We start with a 94-residue minibinder that sets a sheet of strands, a long loop and part of a helix against its target, ammonia monooxygenase from Pseudomonadota.

The target sequence is: MGRLSSILRNGSDGRLTWWCPGCNHSHQILTGDGEGPRWGWNGSVDKPTFTPSVLVTWKEPSDDPALAGDEQHDINRVCHSFVVDGQMQMLGDCTHPLAGQTVPIPDWPYAEGEWRDG

The starting binder is: LKLRLIVAVPTPKEGVWVAILRKGNWVYLLRIYFKPDGSAEIKVYHRLLAFKPAPWHPASEETARRILEEVRRDPELIRKILEEFRKKGFKGLQ

Backbone model:
């Protein structure tokens, strides 16, 4: 990933990446022309606005290792936000504690080269 | 850096086992579905080992493939995982 600002990273094919404090994980979108879903971007690296909203969903194994193999105990996760002027406006359907709140995109929490898609 | 075994346990679901591995700041959960024919399907989840708790996220298809290949190429790691499973009642074909 290349560094665009304290809060925004980039990659190939117009990829933009930021840290979500609600999910404690990276979120990313594709911008520009190309295949797949694409977001609009105001071009700001310090106060990005993306259009439309960003929806991330997944199923998480239980934190109890004894239950982590049982899909009936999977946790359904949702992070749904508008990114406006460097702020994440978390919609009420988020499953994390920041649901319904607007918070700034934090500084990327890892030093250059420390983060790798694992 | 090499993958290290942290936890290997049964689950309440018959034929499903979990192995948790670590490499650097990444922690991987392998959900292993053993089939009657002796083969296994494995789903890979990962999270960063961080000061704040992070939920497990599904690994991308590329990341999952890379991690499973690294496991496959490490017979000592495989032996350790299977030893822990056997200690906890794994019988191979369930």
């Amino acid at each position: 990933m290349g560094r665009l600002s304290s809060i925004l990273r980039n990659g190939s094919d117009g990829r933009l990446t930021w840290w979500c404090p609600g999910c404690n994980h990276s979120h990313q979108i594709l911008t520009g022309d190309g295949e797949g879903p694409r977001w609009g971007w105001n071009g700001s690296v310090d106060k990005p606005t993306f259009t439309p909203s960003v929806l991330v969903t997944w199923k998480e194994p239980s934190d109890d290792p004894a239950l982590a193999g049982d899909e009936q105990h999977d946790i359904n996760r949702v992070c749904h936000s508008f990114v406006v002027d460097g702020q994440m406006q978390m919609l009420g359907d988020c499953t994390h504690p920041l649901a319904g709140q607007t918070v700034p995109i934090p500084d990327w929490p890892y030093a250059e080269g420390e983060w790798r898609d694992g | 850096l090499k993958l290290r075994l942290i936890v290997a346990v049964p689950t309440p679901k018959e034929g499903v086992w979990v192995a948790i591995l670590r490499k650097g700041n990444w922690v991987y959960l392998l959900r292993i579905y053993f089939k009657p024919d002796g083969s296994a399907e494995i789903k890979v989840y990962h999270r960063l080992l961080a000061f704040k708790p992070a939920p497990w996220h599904p690994a991308s298809e590329e990341t999952a493939r890379r991690i499973l290949e690294e496991v496959r190429r490490d017979p000592e790691l495989i032996r350790k995982i299977l030893e822990e499973f056997r200690k906890k009642g794994f019988k191979g074909l369930q």

Every structure and effect here is a computed prediction, untested by experiment.

On one side, binder Val9, Thr11, Pro12, Val16 and Val18 cradle the target stretch from Pro65 to Gly69, while binder Arg31 pairs with target Asp74. In the middle, the binder loop from Pro55 to Pro58 runs along the target strand carrying Trp58 and Glu60. On the other side, binder Trp26, His46 and Thr63 meet the target's C-terminal tail. This is our working design, and it changes only when a variant outranks it.

Carrying Val18Glu and His46Asp, the binder is predicted to interact far more weakly than the working design. Val18 rests on target Ala68, and His46 hydrogen-bonds to the backbone of target Gly118. The variant has no reliable pose, but an acid probably suits neither a methyl group nor the chain's terminus.

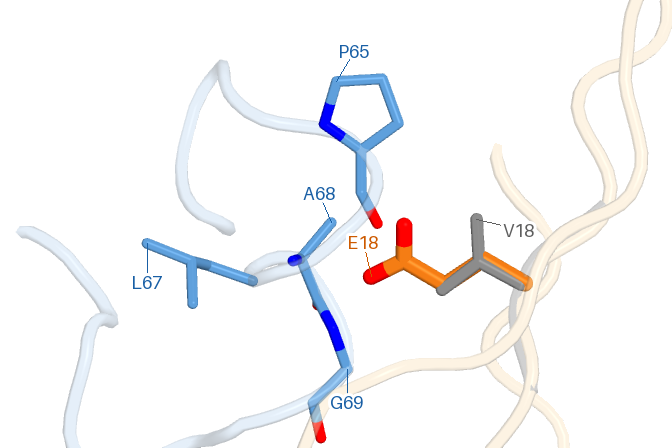
Val18Glu, laid onto the earlier design's pose, with the old side chain gray, the new one orange, and target Pro65, Leu67, Ala68 and Gly69 blue. Here and below, any dashes link polar atoms that lie close in one sampled model; only those that persist from model to model count as bonds in the text.

Relative to the working design, Pro58Glu weakens the modelled association. The proline lies against target Trp58, and where the glutamate would sit is uncertain. Proline both stiffens a loop and stacks well on aromatic rings, and this replacement may forfeit both benefits.

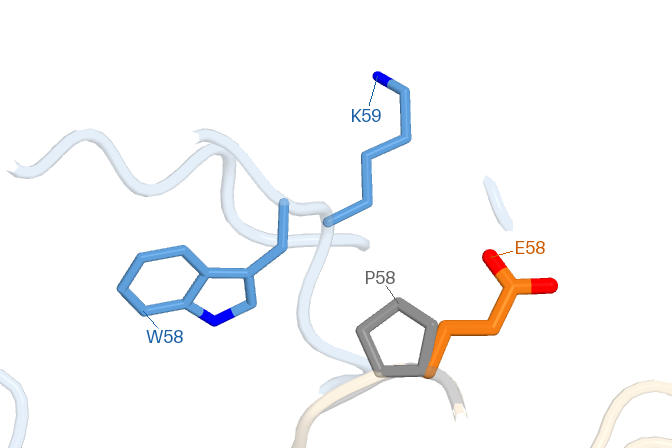
Pro58Glu beside target Trp58 and Lys59.

With Arg31Tyr and His46Leu applied, binding is expected to be reduced. Besides its salt bridge, Arg31 touches target Pro61 and Gly69 and hydrogen-bonds to the Ala68 backbone. The new contacts are unresolved, although tyrosine cannot supply the charge, nor leucine the histidine's hydrogen bond.

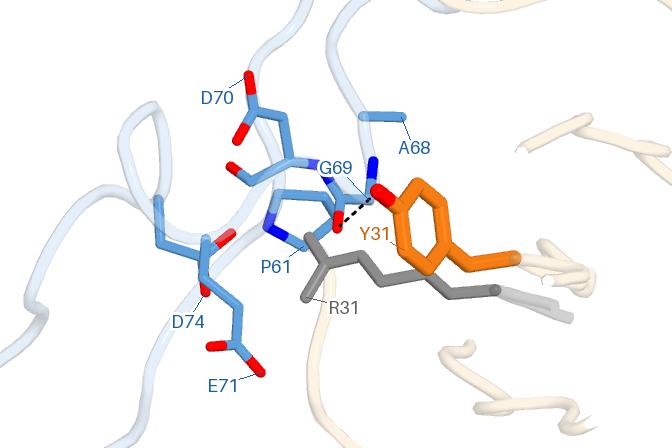
Arg31Tyr with target Pro61, Ala68, Gly69 and Asp74.

The Asn25Tyr and Thr63Leu variant shows poorer predicted binding. Asn25 only grazes target Glu114, while Thr63 sits against target Gly118. Both replacements add bulk near the tail, so crowding is plausible, but we have no dependable structure to check.

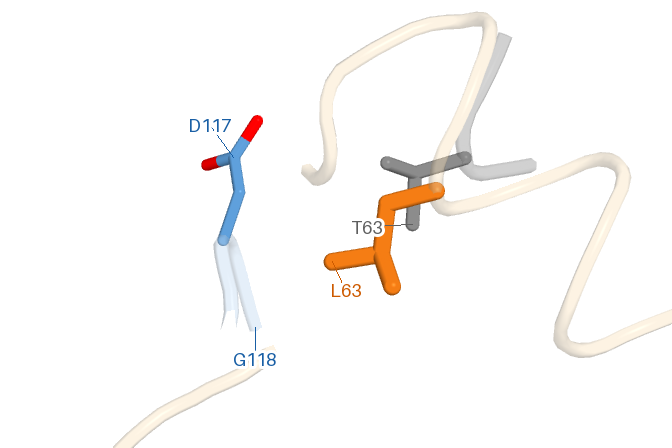
Thr63Leu near target Asp117 and Gly118.

Take Val9Leu, Val18Ile and Arg31Tyr as a set: in the predictions, it falls far below the working design. The valines fit against target Pro65 and Ala68. Enlarging them while removing the arginine may spoil the fit around that short helix, though the variant cannot be placed with confidence.

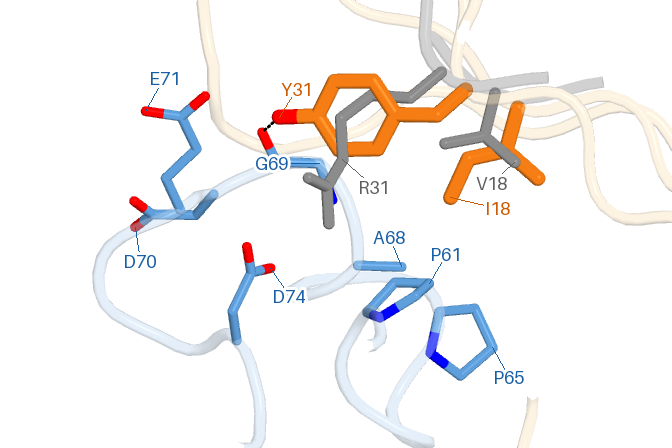
Arg31Tyr and Val18Ile around target Pro65, Ala68 and Asp74.

When we set Arg31His, Tyr45Ile and Pro55Asn against the working design, computed binding is far inferior. Arg31 and Tyr45 both touch target Pro61, and Pro55 touches target Glu60. Neighboring contacts are disturbed together and no clear arrangement emerges, so we cannot divide the blame.

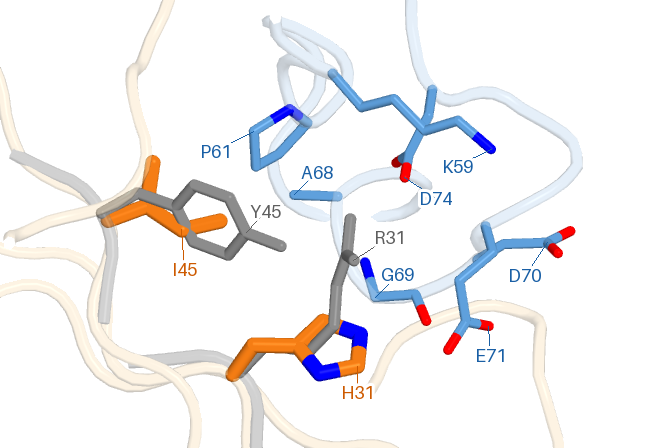
Arg31His and Tyr45Ile, laid onto the earlier design's pose, with target Lys59, Pro61 and Asp74.

Carrying Trp26His, Tyr45Gln and Pro55Arg, the binder forms a much weaker predicted interaction. Trp26 covers target Trp115 and Gly118 and hydrogen-bonds to the Arg116 backbone. The new geometry is uncertain, but exchanging two large aromatics for smaller polar groups probably costs packing there and at target Pro61.

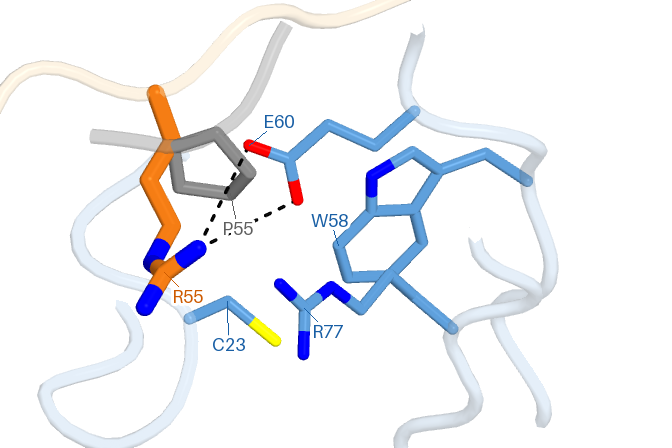
Pro55Arg among target Cys23, Trp58, Glu60 and Arg77.

Relative to the working design, Arg31Ser alone weakens the computed association. We get no trustworthy pose, but serine is presumably too short either to reach target Asp74 or to cover Pro61 and Gly69. This replacement removes charge and length together, so either could matter.

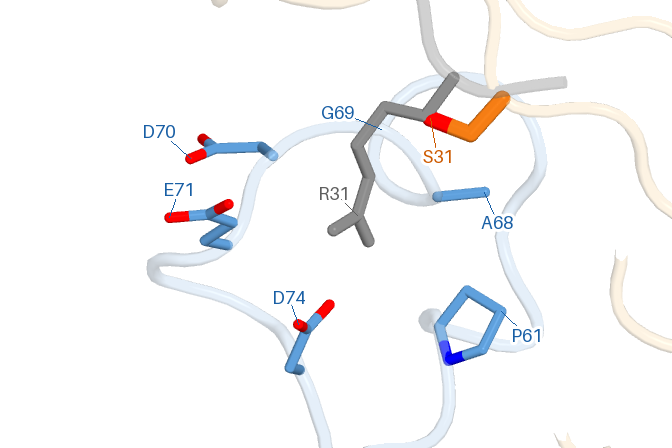
Arg31Ser with target Pro61, Gly69 and Asp74.

With Thr11Ser and Tyr45Phe applied, predicted binding is greatly enhanced. One side chain sheds a methyl and still touches target Gly69; the other sheds a hydroxyl and still touches target Pro61. Binder Pro12 also gains target Asp70. The trimming may allow a closer fit, though such modest changes hardly explain the size of the gain. Both replacements enter the working design.

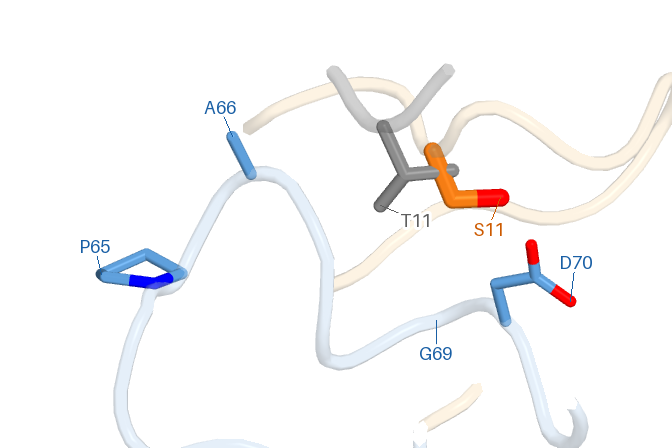
Thr11Ser beside target Pro65, Ala66, Gly69 and Asp70.

The Ser11Phe and Val18Leu variant shows much poorer modelled binding. Phe11 spreads across target Ala66 through Gly69, and Leu18 keeps the contact with Ala68. However, binder Val9 loses target Pro65, and binder Pro12 loses target Leu67 and Asp70. The added bulk seems to win contacts at its neighbors' expense.

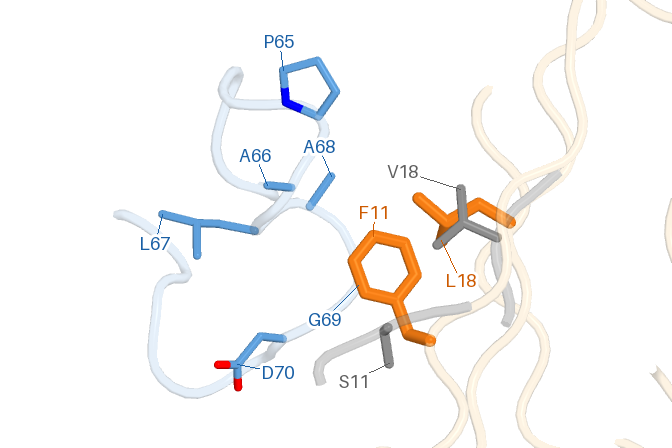
Ser11Phe and Val18Leu along target Pro65 to Asp70.

Take Arg31Phe with Trp56Tyr: the pair is predicted to underperform the working design by a wide margin. Trp56 lies over target Glu60 and Pro61, with its backbone hydrogen-bonded to Glu60. Without a settled pose, we can only suspect that tyrosine covers less and that a rigid phenyl ring substitutes poorly for flexible arginine.

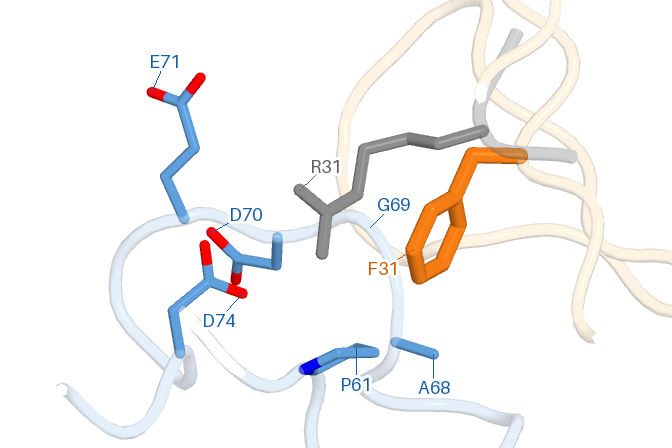
Arg31Phe near target Ala68, Gly69 and Asp74.

When Pro12Ala and Arg31Met are set against the working design, computed binding is about the same. The salt bridge goes, but Met31 lies against target Pro61, Ala68 and Gly69. Ala12 trades proline's packing for a backbone hydrogen bond to target Ala66, which may help compensate. The working design keeps Pro12 and Arg31.

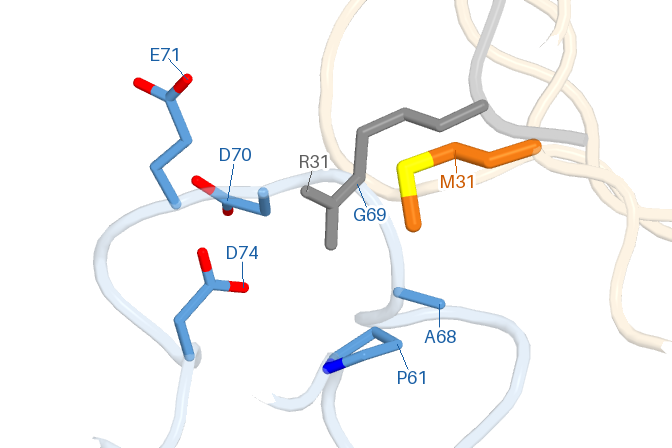
Arg31Met with target Pro61, Ala68, Gly69 and Asp74.

Carrying Arg31Leu and Leu48Ile, the binder roughly matches the working design in predicted strength. Leu31 touches target Ala68 and Gly69, and Ile48 adds target Trp115 to the existing Tyr110 contact. Neither is kept, but again the salt bridge looks dispensable in this setting when a nonaromatic, hydrophobic chain covers the helix.

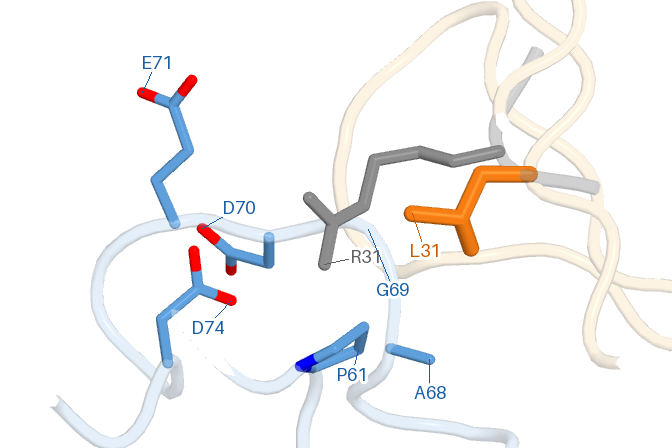
Arg31Leu beside target Ala68, Gly69 and Asp74.

Relative to the working design, Ser11Leu, His46Gln and Ala50Trp weaken the modelled association. Leu11 still meets target Gly69, Gln46 bonds to target Asp117 instead of Gly118, and Trp50 leans on target Tyr110. Yet binder Pro12 loses its packing, as it does beside Phe11, and binder Lys13 loses a salt bridge to target Glu71. Those losses may outweigh the new contacts.

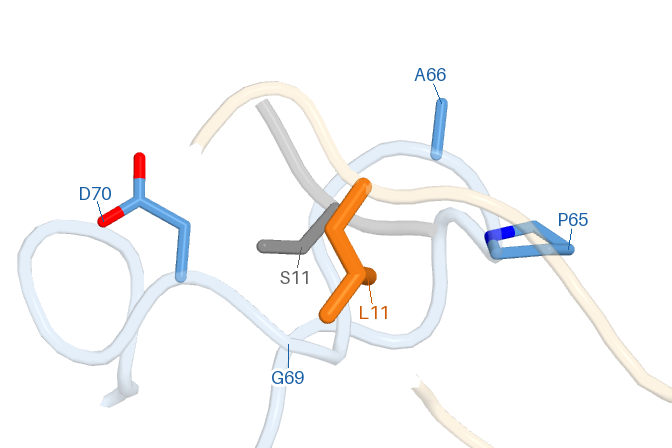
Ser11Leu near target Pro65, Gly69 and Asp70.

With Leu48Asn applied, binding is expected to be greatly enhanced. Leucine simply rests against target Tyr110, whereas asparagine hydrogen-bonds to it. Elsewhere, the backbone of binder Pro53 gains a bond to target Asn24, while binder Tyr28 loses one to target Gly118. The gain belongs to this single replacement, perhaps because the tyrosine is better served by a polar partner. Asn48 joins the working design.

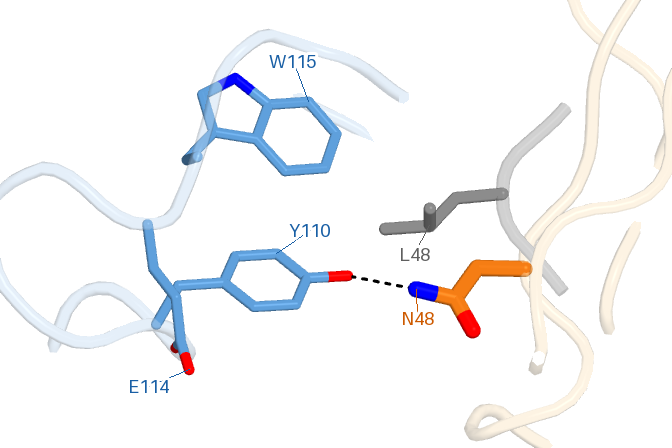
Leu48Asn with target Tyr110, Glu114 and Trp115.

The Ile67Val variant shows essentially unchanged predicted binding. Neither side chain at this binder helix position makes lasting contact with the target, which probably explains the indifference. We keep the isoleucine.

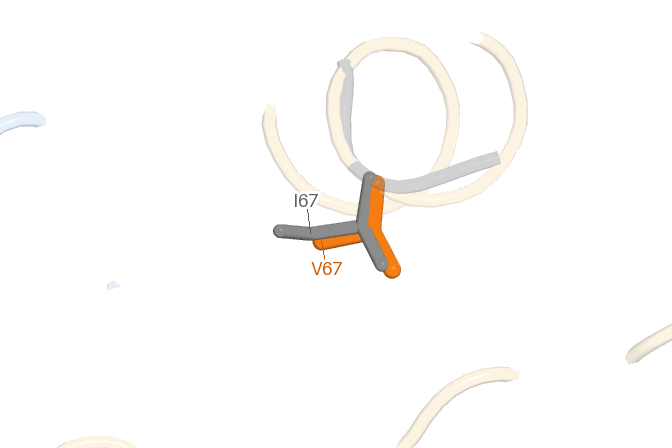
Ile67Val, with no target residue close enough to draw.

Take His46Phe, Phe51Gly and Arg66Lys together: they are computed to underperform the working design. Phe46 stays against target His25 and Asp117 but lacks the hydrogen bond to His25, and Lys66 drops arginine's bond to target Gly118. Phe51 spans target Trp19, Asn24, Pro109 and Tyr110, whereas glycine scarcely reaches Asn24. Any of these losses could contribute.

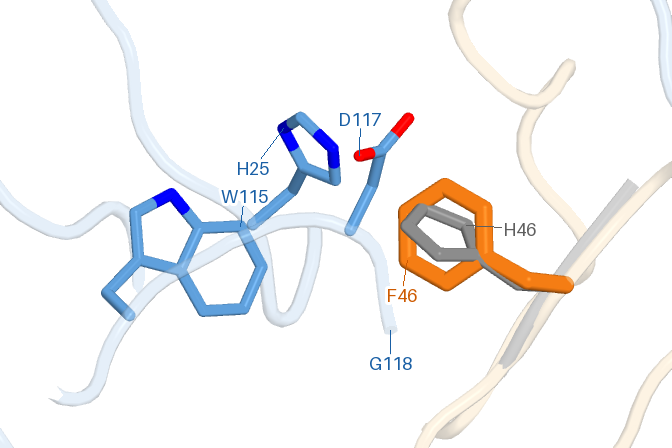
His46Phe among target His25, Trp115, Asp117 and Gly118.

When Ser11Gln is set against the working design, predicted binding is practically indistinguishable. Serine just touches target Gly69, while glutamine hydrogen-bonds to the target backbone at Pro65, Ala68, Gly69 and Asp70. The cost of ordering and desolvating a flexible amide may cancel those bonds, and binder Lys13 and Tyr33 also lose packing. Ser11 stays.

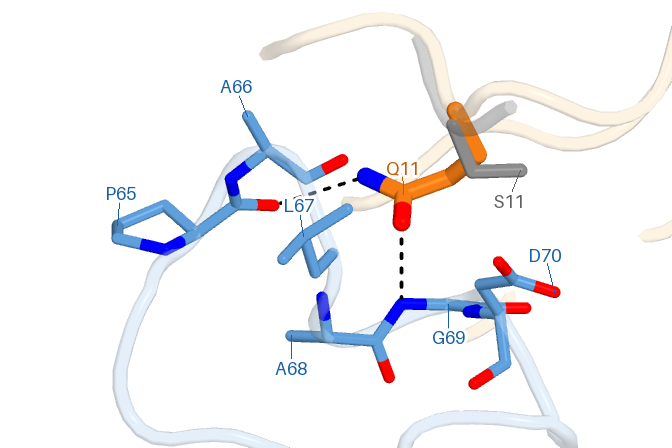
Ser11Gln along target Pro65 to Asp70.

Carrying Val16Ile, Tyr28Ala and Pro55Phe, the binder forms a stronger predicted interaction than the working design. Ile16 retains target Gly69, and Ala28 gives up only a glancing contact with target Gly118. Where Pro55 merely brushes target Cys23 and Glu60, Phe55 nestles among Cys23, Trp58, Glu60, Arg77 and His96. Filling that pocket is the likeliest explanation, although no variant isolates it. All three replacements are carried forward.

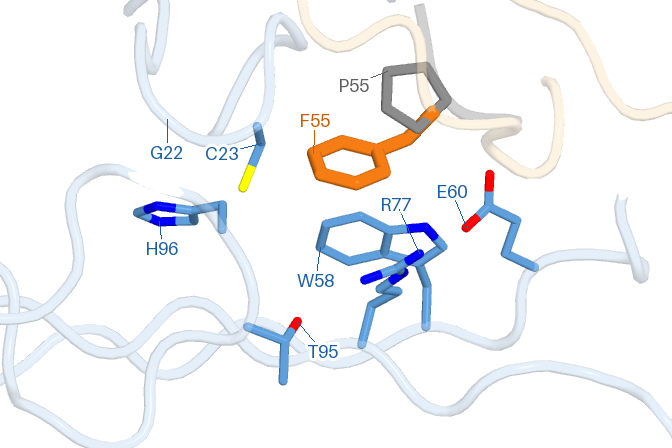
Pro55Phe among target Cys23, Trp58, Glu60, Arg77 and His96.

That gives us the best design of the series, which carries Thr11Ser, Val16Ile, Tyr28Ala, Tyr45Phe, Leu48Asn and Pro55Phe. Its interface is confidently modelled, and it is predicted to bind far better than the start.

Its sequence is: LKLRLIVAVPSPKEGIWVAILRKGNWVALLRIYFKPDGSAEIKVFHRNLAFKPAFWHPASEETARRILEEVRRDPELIRKILEEFRKKGFKGLQ

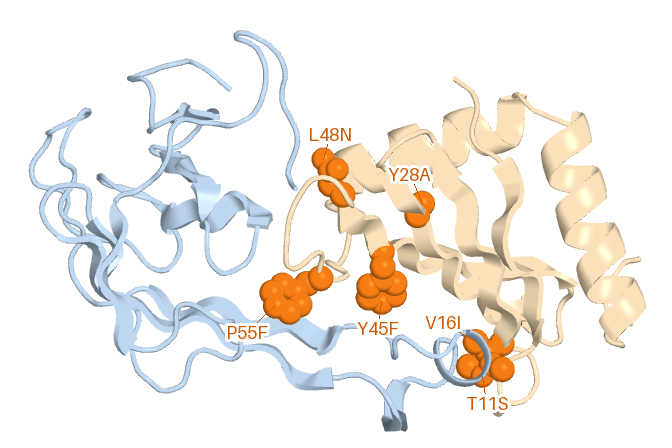
The whole final complex, with the target pale blue, the binder pale orange and the side chains that differ from the start as orange spheres.

So what does this target want from a binder? The predictions favor a ring-rich loop whose backbone bonds to target Asn24, Trp58 and Glu60. Binder Phe51 covers the patch around target Trp19, Phe55 fills the pocket by target Cys23 and His96, Trp56 lies over target Pro61, and Pro58 meets target Trp58. They also favor phenylalanine at binder position 45, introduced together with Ser11, and a small polar amide at 48. Asn48 is the clearest single improvement, although its bond to target Tyr110 is not among the final model's steady contacts.

Around the target's short helix, the predictions favor compact hydrophobic residues at binder positions 9, 16 and 18, and serine or glutamine at 11. Position 31 suits arginine, with methionine or leucine tolerated in the combinations tried. They disfavor serine at 31 and glutamate at 58. With less certainty, because the replacements come in groups, they also argue against rings at 31, bulky hydrophobic residues at 11, larger or charged residues at 18, and giving up binder Trp26, His46 or Phe51.